The target is a sulfurtransferase TusA family protein from Archaea, and the binder is an antibody Fv.

Target sequence: MLRPIGEEDDGCVEKSPQRHAIMGGATKPAPTHRLNVLGFHCPVPVMKTKEALLGLNKGDVLEVLADDPETRFDMPMVLGRTHHRLLEMQEEHGELRFLIEVDP

Starting design, heavy and light chains, each numbered sequentially from its first residue: VH: EVQLVESGGGVVQPGRSLRLSCAASGFTIGNVLMHWVRQAPGKGPEWVAVIGRSGGSTHSADSVKGRFTISRDNSFNTLYLQMNSLGPEDTAVYYCARESYIYRGGRRYNIDAFWGQGTLVTVSS VL: QSVLTQPPSVSGAPGQRVTISCTGSSSNIGGSNNVHWYQQLPGRAPKLLIFDNNERPSGVPDRFSGSKSGTSASLAITGLQTEDEAYYYCQSFDFRRVRAVFGGGTKVTVL

Here is the predicted structure of the unmutated complex.
């Protein structure tokens, strides 16, 4: 299954359509933006996430897709030094999904 | 074949230091996450520390922070755990572990650990 | 003291089914993080039994199965055999603690 964003993973932030979806049975903010860093290795996933967050506004929700297993440790630690809030981390089939609330 | 062989354990007095080594073969430790996990007698395992691919990123459990340092030498394919200020609560079998994966259906599944045989550290009071 | 909660023991006769629960929280199992199971025979290192909730490595009999729902996971052993007598540990990742977290272990006794 090919990814829908172009033919390659370029790590660009993509604006997601605002959705009023219920995630996990409770009302959660839907992602407003998506950053795809699949295929990148430490420190790139964290660096690109920090860069993306600088360009987003309070209340935005960034979804980050990564597959470097080190990101599991680095992302929560880096976000812990910021005002952004890690809402969720999921792992499925070697892909990590982070849901980050910008400056709540 | 993949092997992880721990060494350096022994009986030490409280307050002393030990350095554990983990010799890896069958893979390159610089390409994966490496962990130390310990298991006190009669207890479940407790994660101790992890080191990233190039060795610049390390994380450790609160119970050992400031006392234990994980490191590695990629040229010798060897992982280390420097343990300072040891106390009776540090008595355990210490395992090194590789974070491994398999492919199934075209996807990579991360599996947390392939464990070595362990080395016993006893801190006698 | 274990972050994940397991019963300390379960028992069954040969041929029976036993289950082992593993209960966590929203920051580990409930955060959609995978659960792995290890079998530890006396005097041996823990050995991977089930990974990613319900997958078996090569060489693990299909009488071992796993499942996950909500903040909990379960290991089932059907057709219980005397060689299944061991300790069993669950493991997940906790994104708040930023570490692997384990259960305290369950002793399976074959009657």
């Amino acid at each position: 299954m090919l990814r829908p964003i172009g033919e390659e993973d370029d790590g660009c932030v993509e604006k997601s359509p605002q959705r009023h979806a219920i995630m996990g049975g409770a009302t959660k903010p839907a992602p407003t933006h998506r950053l795809n860093v699949l295929g990148f290795h430490c420190p790139v996933p964290v660096m690109k996430t920090k860069e993306a967050l600088l360009g987003l506004n309070k209340g935005d929700v960034l979804e980050v897709l990564a597959d470097d297993p080190e990101t599991r440790f680095d992302m929560p630690m880096v976000l812990g030094r910021t005002h952004h809030r890690l809402l969720e981390m999921q792992e499925e089939h070697g892909e990590l999904r982070f849901l980050i609330e910008v400056d709540p | 074949e993949v092997q992880l062989v721990e060494s350096g354990g022994g009986v030490v007095q409280p307050g002393r230091s030990l350095r554990l080594s983990c010799a890896a073969s069958g893979f390159t430790i610089g390409n994966v996450l490496m962990h130390w996990v310990r298991q006190a007698p009669g207890k479940g395992p407790e994660w101790v520390a992890v080191i990233g691919r190039s060795g610049g990123s390390t994380h450790s459990a609160d119970s050992v922070k400031g006392r234990f340092t994980i490191s590695r030498d990629n040229s010798f394919n060897t992982l280390y755990l420097q343990m300072n200020s040891l106390g009776p609560e540090d008595t355990a079998v210490y395992y090194c572990a590789r974070e491994s994966y398999i492919y199934r259906g075209g996807r990579r599944y991360n599996i947390d650990a392939f464990w070595g045989q362990g080395t016993l550290v006893t801190v006698s009071s | 003291q274990s972050v994940l909660t397991q019963p300390p023991s379960v028992s069954g006769a040969p041929g029976q089914r036993v289950t082992i629960s593993c209960t966590g929280s929203s920051s580990n199992i409930g955060g959609s993080n995978n659960v792995h199971w290890y079998q530890q025979l006396p005097g041996r290192a823990p050995k991977l039994l089930i990974f990613d909730n319900n997958e078996r490595p090569s060489g693990v009999p299909d009488r071992f199965s796993g499942s996950k729902s909500g903040t909990s996971a379960s290991l089932a052993i059907t057709g219980l055999q005397t060689e299944d007598e061991a300790y069993y540990y669950c493991q997940s990742f906790d994104f708040r603690r930023v570490r692997a977290v384990f259960g305290g272990g369950t002793k399976v006794t074959v009657l």

Both the structures and the verdicts below were computed, and no assay has tested any of them.

The first round combined heavy-chain Leu33→Gln + Arg107→Thr + Tyr109→Ser. Predicted binding was essentially unchanged, so the starting design stayed the incumbent. Leu33, in CDR-H1, had rested against target Pro69 and Glu70; Gln33 kept only Glu70. In CDR-H3, Arg107 and Tyr109 had both lain against target His93, with a hydrogen bond from Tyr109, and their replacements made no steady contact. Heavy-chain Arg53 gained a salt bridge with target Glu70, which may have offset part of the loss.

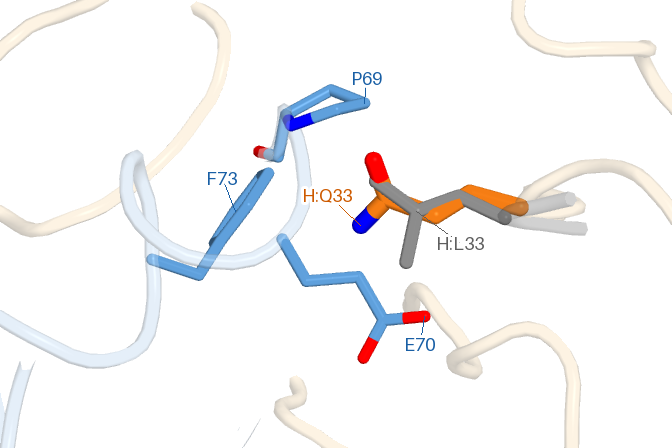
Heavy-chain Leu33→Gln near target Pro69, Glu70 and Phe73, with the old side chain in gray, the new one in orange and the target in blue. Here and below, any dashes link polar atoms that lie close in one sampled model; the text goes by what most predictions agree on, which may be fewer bonds.

The next round took heavy-chain Asp112→Gln + light-chain Ser32→Asn + Phe93→Asp. This trio is predicted to bind worse, and the incumbent stayed. Asp112 had no steady target contact to lose. Ser32, in CDR-L1, had hydrogen-bonded to target Gln90, while Phe93, in CDR-L3, had covered target Arg72, Phe73 and Met89. The variant's placement was too uncertain to read new contacts, but a charged Asp93 probably suits the greasy Phe73 and Met89 poorly.

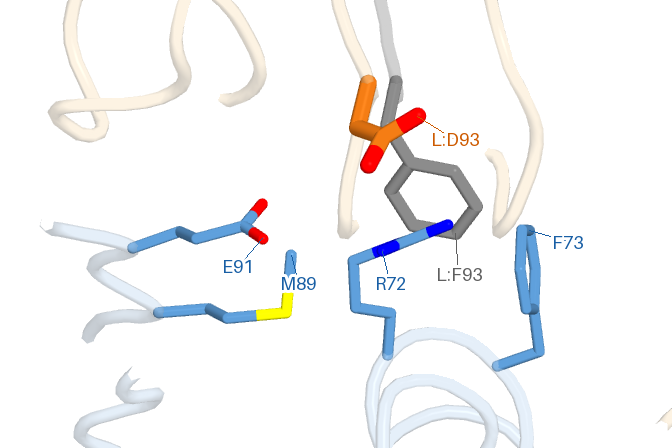
Light-chain Phe93→Asp near target Arg72, Phe73, Met89 and Glu91.

Heavy-chain Leu33→Ile + Tyr109→Phe + light-chain Phe95→Leu followed, and the calculation disfavored the set, leaving the incumbent in place. Ile33 kept Leu33's contacts with target Pro69 and Glu70. Phe109 lost touch with target His93. Leu95, in CDR-L3, still met target Leu86, Glu88 and Met89, but its light-chain neighbors Ser32, Phe93 and Val98 each gave up a contact. One possible reason is that leucine, smaller than phenylalanine and not aromatic, filled this patch less well.

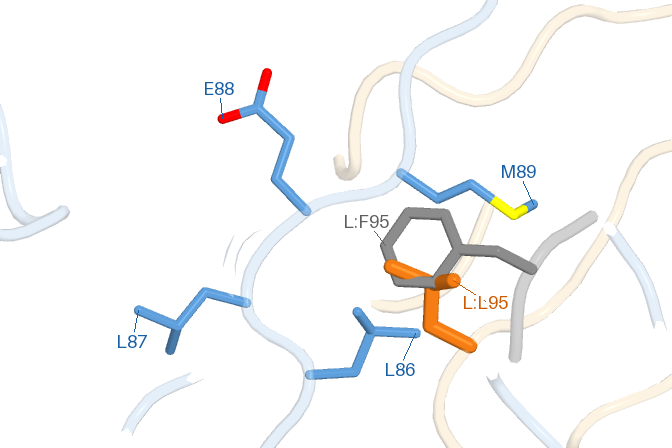
Light-chain Phe95→Leu near target Leu86, Leu87, Glu88 and Met89.

Light-chain Asn33→Trp + Phe95→Val + Val98→Phe came next. The combination is predicted to weaken binding, so it was not carried forward. Asn33 had made only marginal contact with target Met89 and Glu91. Phe95 had covered Leu86, Glu88 and Met89, and Val98 had sat against Phe73, Pro76 and Met77. All three substitutions change side-chain size sharply, which may have upset the fit, but the model gave no dependable arrangement to confirm it.

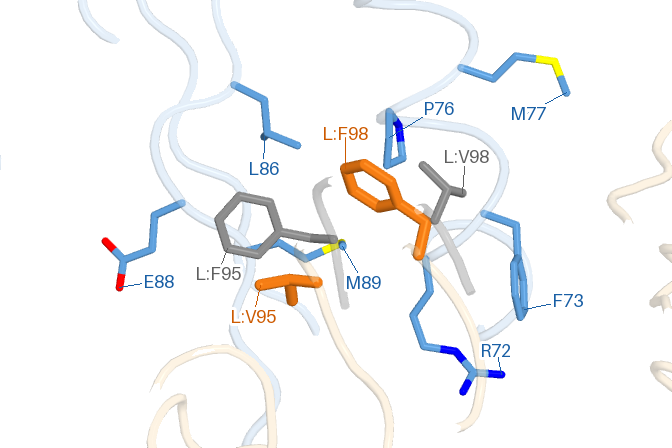
Light-chain Val98→Phe and Phe95→Val near target Arg72, Phe73, Pro76, Met77, Leu86, Glu88 and Met89.

In the following round, heavy-chain Leu33→Ile returned alongside light-chain Ser32→Gly + Phe93→Met. The trio is predicted to bind better and became the new incumbent. Ile33 again held target Pro69 and Glu70. Met93 kept Phe73 and Met89 but released Arg72. Gly32 gave up the hydrogen bond to Gln90, yet Gly31 and Asn33 on either side gained backbone-to-backbone hydrogen bonds with target Met89. The small glycine may have let the loop settle closer, though no variant isolates its effect.

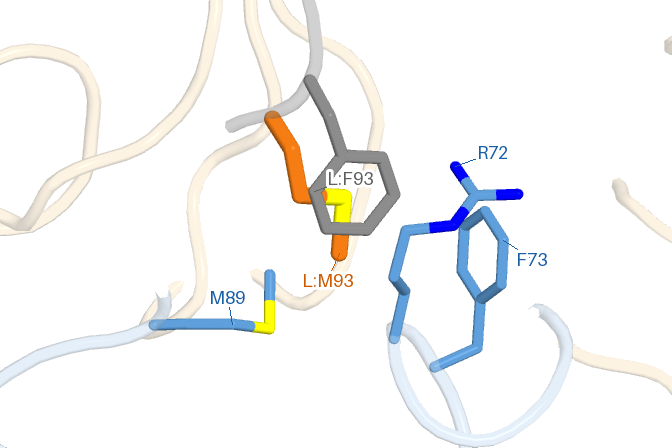
Light-chain Phe93→Met near target Arg72, Phe73 and Met89.

Heavy-chain His35→Met + His59→Val + Arg107→Ser was tried on that design. The calculation disfavored it strongly, and the incumbent held. His35 had rested against target Phe73, and Arg107 against His93. His59, in CDR-H2, had touched Phe73 and Met77 and hydrogen-bonded to Asp74. Valine cannot make that hydrogen bond, a likely part of the loss, although the new complex was not modelled reliably.

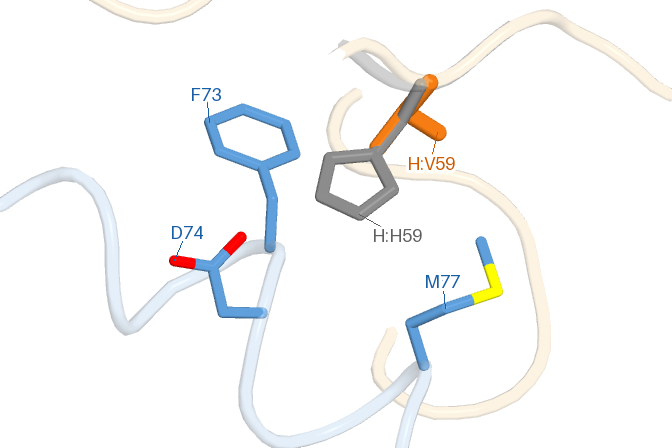
Heavy-chain His59→Val, laid onto the earlier design's pose, near target Phe73, Asp74 and Met77.

The round after that joined heavy-chain Ser57→Arg + Asn110→Ser + light-chain Asn33→Pro. It brought a predicted gain, and all three substitutions were carried forward. Ser57, in CDR-H2, had hydrogen-bonded to target Asp74; Arg57 formed a salt bridge with it and also touched Cys42. Ser110 dropped only marginal contacts, and Pro33 rested against Met89 in place of Asn33's backbone hydrogen bond. Heavy-chain Trp47 and Tyr103 gained contacts with Phe73 and His41, while Arg107 and Tyr109 let go of His93. A positive side chain beside acidic Asp74 is a plausible contributor.

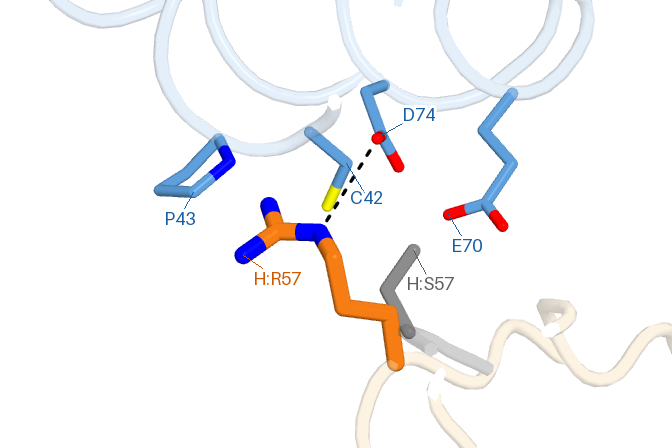
Heavy-chain Ser57→Arg near target Cys42, Pro43, Glu70 and Asp74.

Heavy-chain His59→Leu + Glu99→Tyr + Arg108→Asn met a large predicted loss, and the incumbent was kept. His59 had rested against target Met77, Glu99 had held a salt bridge with Arg72, and the side chain of Arg108 had hydrogen-bonded to the backbone of Gly94. None of the three replacements kept a steady contact. New contacts from Tyr101 to Glu91 and Tyr109 to His93 did not compensate. Losing the negative charge opposite Arg72 probably mattered.

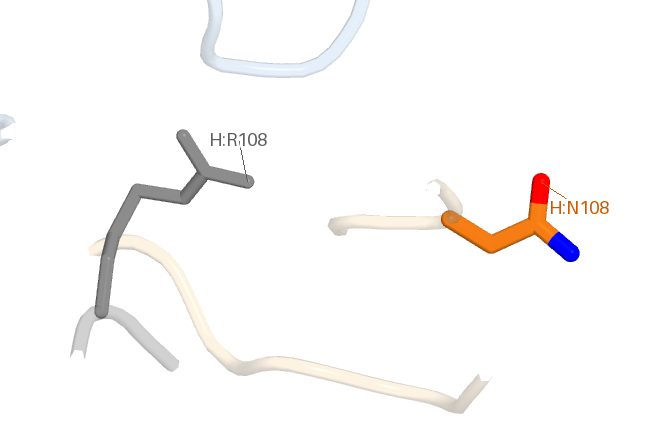
Heavy-chain Arg108→Asn, with the old binder laid onto the new pose and no target residue close enough to be drawn.

Heavy-chain Val50→Phe was then paired with light-chain Gly31→Asn + Arg96→Met. The set is predicted to bind worse and was dropped. Phe50 still lay against target Phe73, and Asn31 even added contacts with Leu87, Glu88 and Gln90. Met96, however, lost the hydrogen bond that Arg96's side chain had made to the backbone of Leu86, and heavy-chain Tyr103 came away from His41, Asp67 and Pro69. The whole binder shifted, perhaps because the added bulk did not fit the old placement.

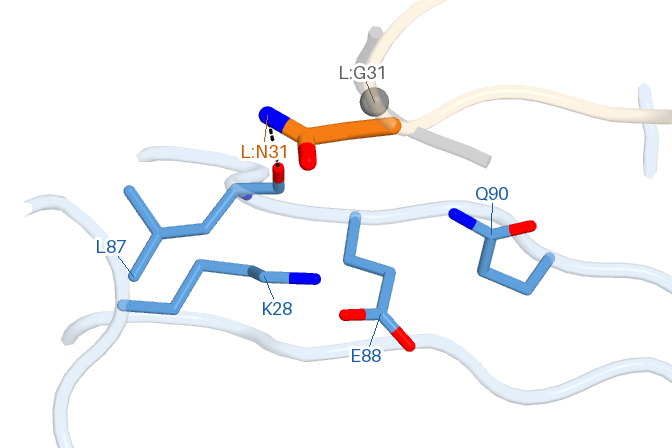
Light-chain Gly31→Asn near target Lys28, Leu87, Glu88 and Gln90.

Next came heavy-chain Ile33→Lys + Ser54→Ala + light-chain Arg96→Glu, which is predicted to diminish binding severely; the incumbent stood. Ile33 had rested against target Pro69 and Glu70, Ser54 had only grazed Glu70, and Arg96 had reached the backbone of Leu86 despite sitting near like-charged Arg85. On charge alone, Lys33 near Glu70 and Glu96 near Arg85 might look helpful. The prediction showed no such benefit, and without a trustworthy pose the contacts cannot say why.

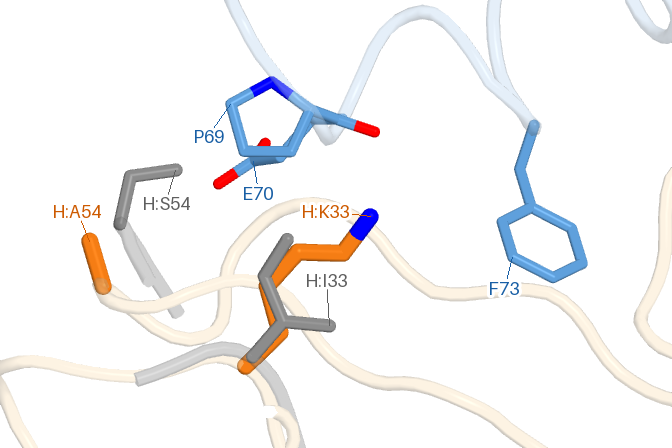
Heavy-chain Ile33→Lys and Ser54→Ala, laid onto the earlier design's pose, near target Pro69, Glu70 and Phe73.

Heavy-chain Tyr101→Phe + Arg108→Leu + light-chain Gly31→Tyr was also strongly disfavored by the calculation, and nothing was carried forward. Tyr101 had made marginal contacts only. Leu108 lost Arg108's hydrogen bond to the backbone of target Gly94. Tyr31 gained Met23, Lys28 and Glu88 and kept the backbone pairing with Met89, but heavy-chain Tyr103 lost His41 and Pro69. The bulky tyrosine may have won its contacts at the expense of the heavy chain's fit.

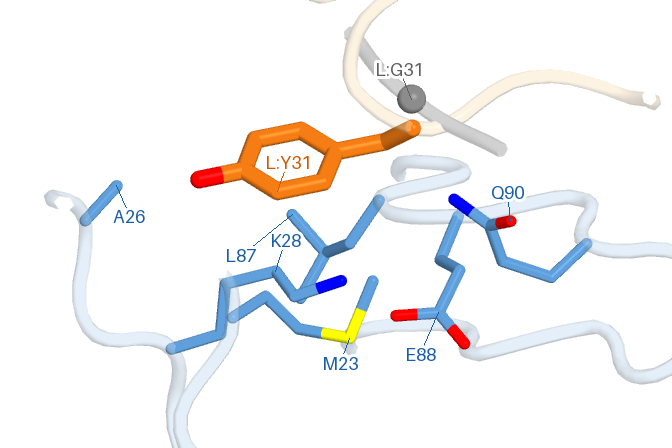
Light-chain Gly31→Tyr near target Met23, Ala26, Lys28, Leu87, Glu88 and Gln90.

Heavy-chain Gly52→Asp + Tyr101→Phe + light-chain Asn34→Gly gave another large predicted loss, so the incumbent remained. Gly52 had sat at the edge of target Glu70, and Tyr101 had brushed Arg72, Glu91 and Gly94. Asn34's side chain had hydrogen-bonded to the backbone of Glu91, which glycine cannot do. Asp52 would also bring negative charge near Glu70, a likely penalty, but no reliable complex was available to check it.

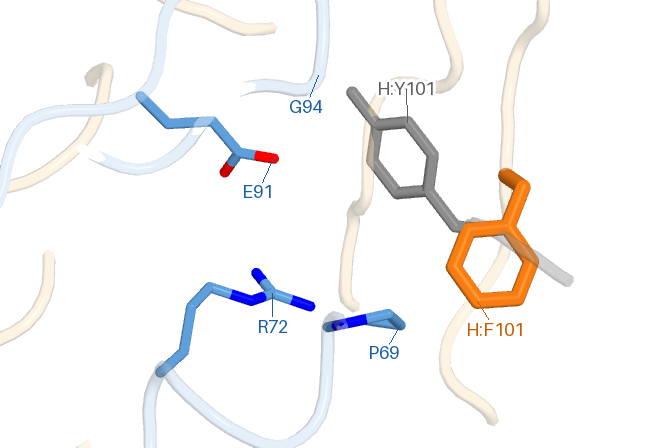
Heavy-chain Tyr101→Phe near target Pro69, Arg72, Glu91 and Gly94.

With heavy-chain Gly55→Phe + Asp112→Ile + light-chain Ala100→Phe, the design is predicted to bind better, and it became the incumbent. Phe55, in CDR-H2, reached target Pro43, where Gly55 had touched nothing. Phe100, in CDR-L3, covered Arg72 and Phe73, where Ala100 had made slight contact. Ile112 stayed clear of the target. Arg107 and Tyr109 returned to His93, while Arg57 lost its salt bridge with Asp74 and Tyr103 lost His41 and Asp67. The added aromatic surface is a reasonable explanation.

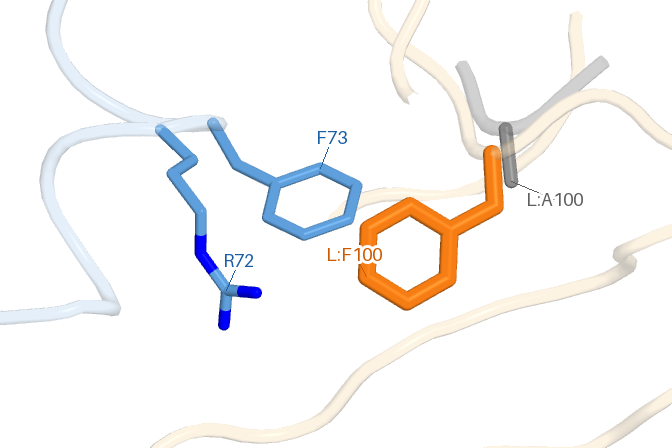
Light-chain Ala100→Phe near target Arg72 and Phe73.

Heavy-chain Ile33→Val + Arg53→Glu + Glu99→Asn was then applied, and a far weaker complex was predicted; the incumbent stayed. Arg53, in CDR-H2, had held salt bridges with target Asp68 and Glu70, and Glu99 one with Arg72. All three replacements lost steady contact and the binder moved, costing His35, Phe55 and His59 contacts as well. Glu53 would put negative charge beside two acidic residues, probably a major problem.

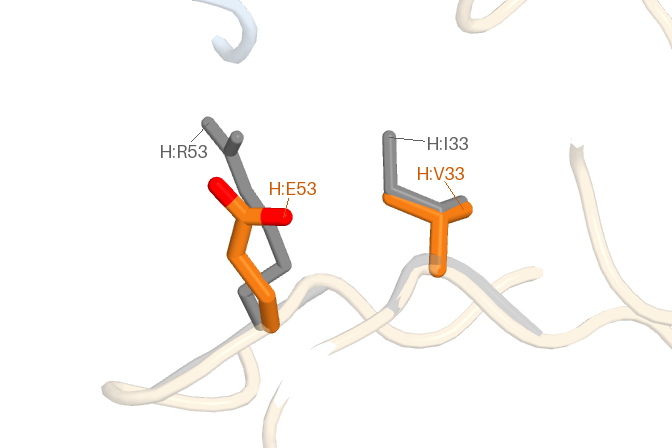
Heavy-chain Arg53→Glu and Ile33→Val, with the old binder laid onto the new pose and no target residue close enough to be drawn.

Heavy-chain Ser54→Tyr + Phe55→Ile + light-chain Arg96→Val left predicted binding about level, and the incumbent was retained. Tyr54 found no steady contact. Ile55 gave up target Pro43 for a marginal touch on Cys42, and Val96 lost the hydrogen bond to the backbone of Leu86. The contacts do not explain why these losses cost so little.

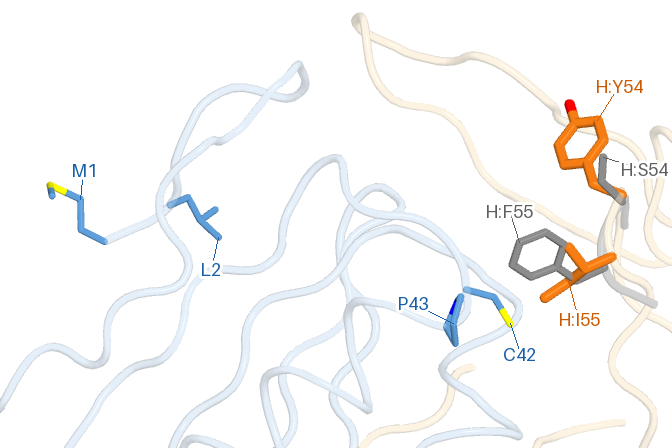
Heavy-chain Phe55→Ile and Ser54→Tyr near target Met1, Leu2, Cys42 and Pro43.

Heavy-chain Phe55→Gly + Arg107→Gln + light-chain Gly32→Asp is predicted to bind far worse, and the incumbent was unchanged. Gly55 lost target Pro43, whereas Gln107 still lay against His93. Asp32 rested against Gln90, but neighboring Asn34 lost its backbone hydrogen bond to Glu91. Negative charge on Asp32 so near Glu91 may have contributed.

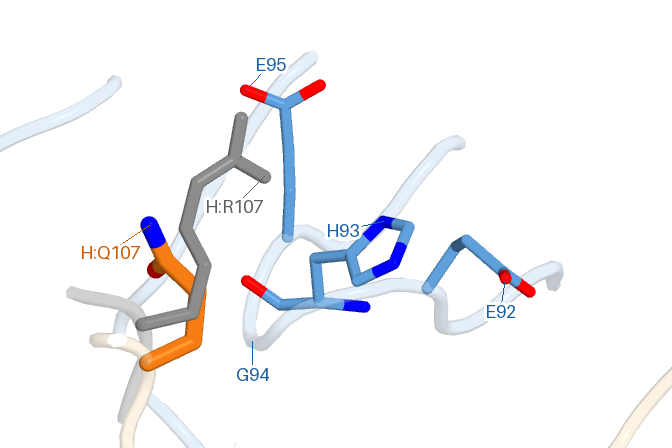
Heavy-chain Arg107→Gln near target Glu92, His93, Gly94 and Glu95.

Heavy-chain Val50→Glu + light-chain Gly31→Val + Phe100→Gly brought a large predicted loss and was set aside. Val50 had rested against target Phe73, Gly31 had paired backbone to backbone with Met89, and Phe100 had covered Arg72 and Phe73. A charged Glu50 facing Phe73 and the loss of an aromatic ring both look unfavorable, though the variant's pose was too unsure to separate them.

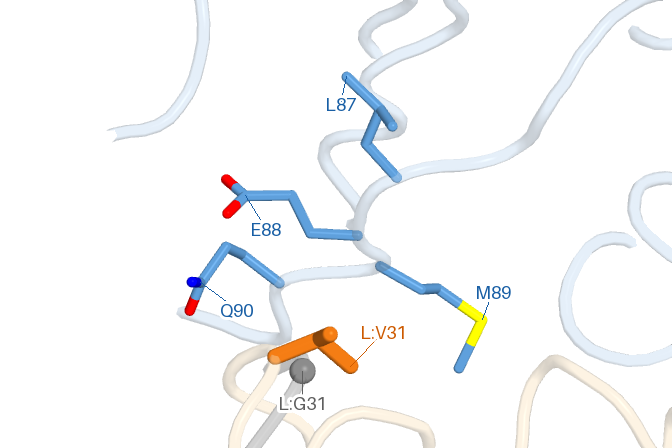
Light-chain Gly31→Val, laid onto the earlier design's pose, near target Leu87, Glu88, Met89 and Gln90.

Light-chain Pro33→Asn + Met93→Phe + Arg96→Ser is predicted to weaken binding greatly, and the incumbent stood. Asn33's side chain hydrogen-bonded to the backbone of target Met89, and Phe93 added Arg72 to Phe73 and Met89. Ser96 lost Arg96's link to Leu86. Gly31 and Asn34 also lost backbone hydrogen bonds, to Met89 and Glu91, so the loop's polar pairing apparently suffered more than the new contacts repaid.

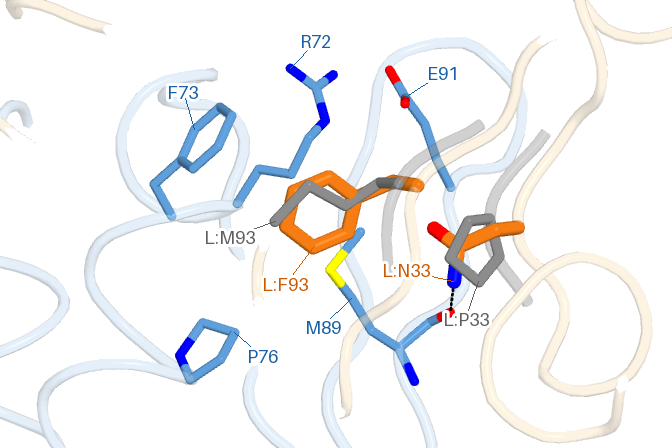
Light-chain Met93→Phe and Pro33→Asn near target Arg72, Phe73, Pro76, Met89 and Glu91.

The best design overall is therefore the one that gained heavy-chain Phe55 and Ile112 with light-chain Phe100, on top of the two earlier sets carried forward. It is predicted to bind far better than the start.

Final design: VH: EVQLVESGGGVVQPGRSLRLSCAASGFTIGNVIMHWVRQAPGKGPEWVAVIGRSFGRTHSADSVKGRFTISRDNSFNTLYLQMNSLGPEDTAVYYCARESYIYRGGRRYSIIAFWGQGTLVTVSS VL: QSVLTQPPSVSGAPGQRVTISCTGSSSNIGGGPNVHWYQQLPGRAPKLLIFDNNERPSGVPDRFSGSKSGTSASLAITGLQTEDEAYYYCQSMDFRRVRFVFGGGTKVTVL

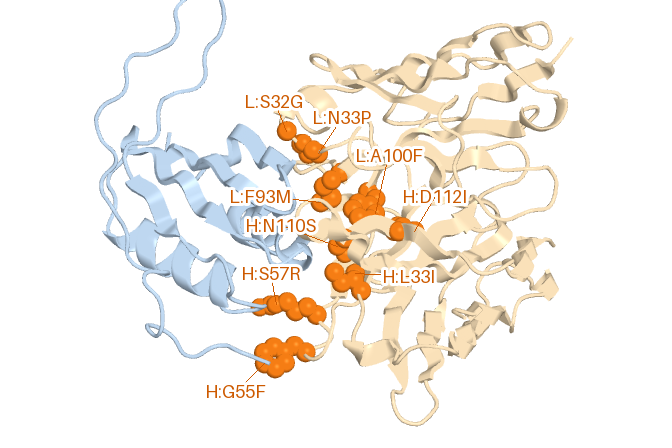
The whole final complex, with the target in pale blue, the binder in pale orange and the side chains that differ from the start as orange spheres.

The predictions favor a binder that surrounds target Phe73 with nonpolar and aromatic side chains and answers the charges around it. On the light chain, position 93 favors methionine or phenylalanine over aspartate, 95 favors phenylalanine, 98 valine, and 100 phenylalanine over glycine. Positions 31 and 32 favor glycine: every larger residue tried at 31, and Asn or Asp at 32, came in a losing set. Proline at 33 and asparagine at 34 belong to the best design.

On the heavy chain, the predictions favor leucine or isoleucine at 33, valine at 50, and histidine at 35 and 59. Arg53 should face target Asp68 and Glu70, and Glu99 should face Arg72. Phenylalanine at 55 reaches Pro43, though isoleucine appeared in a set that held level. Arg57 came in with a gain, but its salt bridge was later lost without harm to the prediction.

What to avoid is negative charge near Asp68 and Glu70, charge against Phe73, and bulk in the light-chain loop beside Met89. Contacts with His93 seem more negotiable, and light-chain Arg96 is uncertain, since one set without it held level. Every round changed three residues together, so these are leads about single positions, not proof.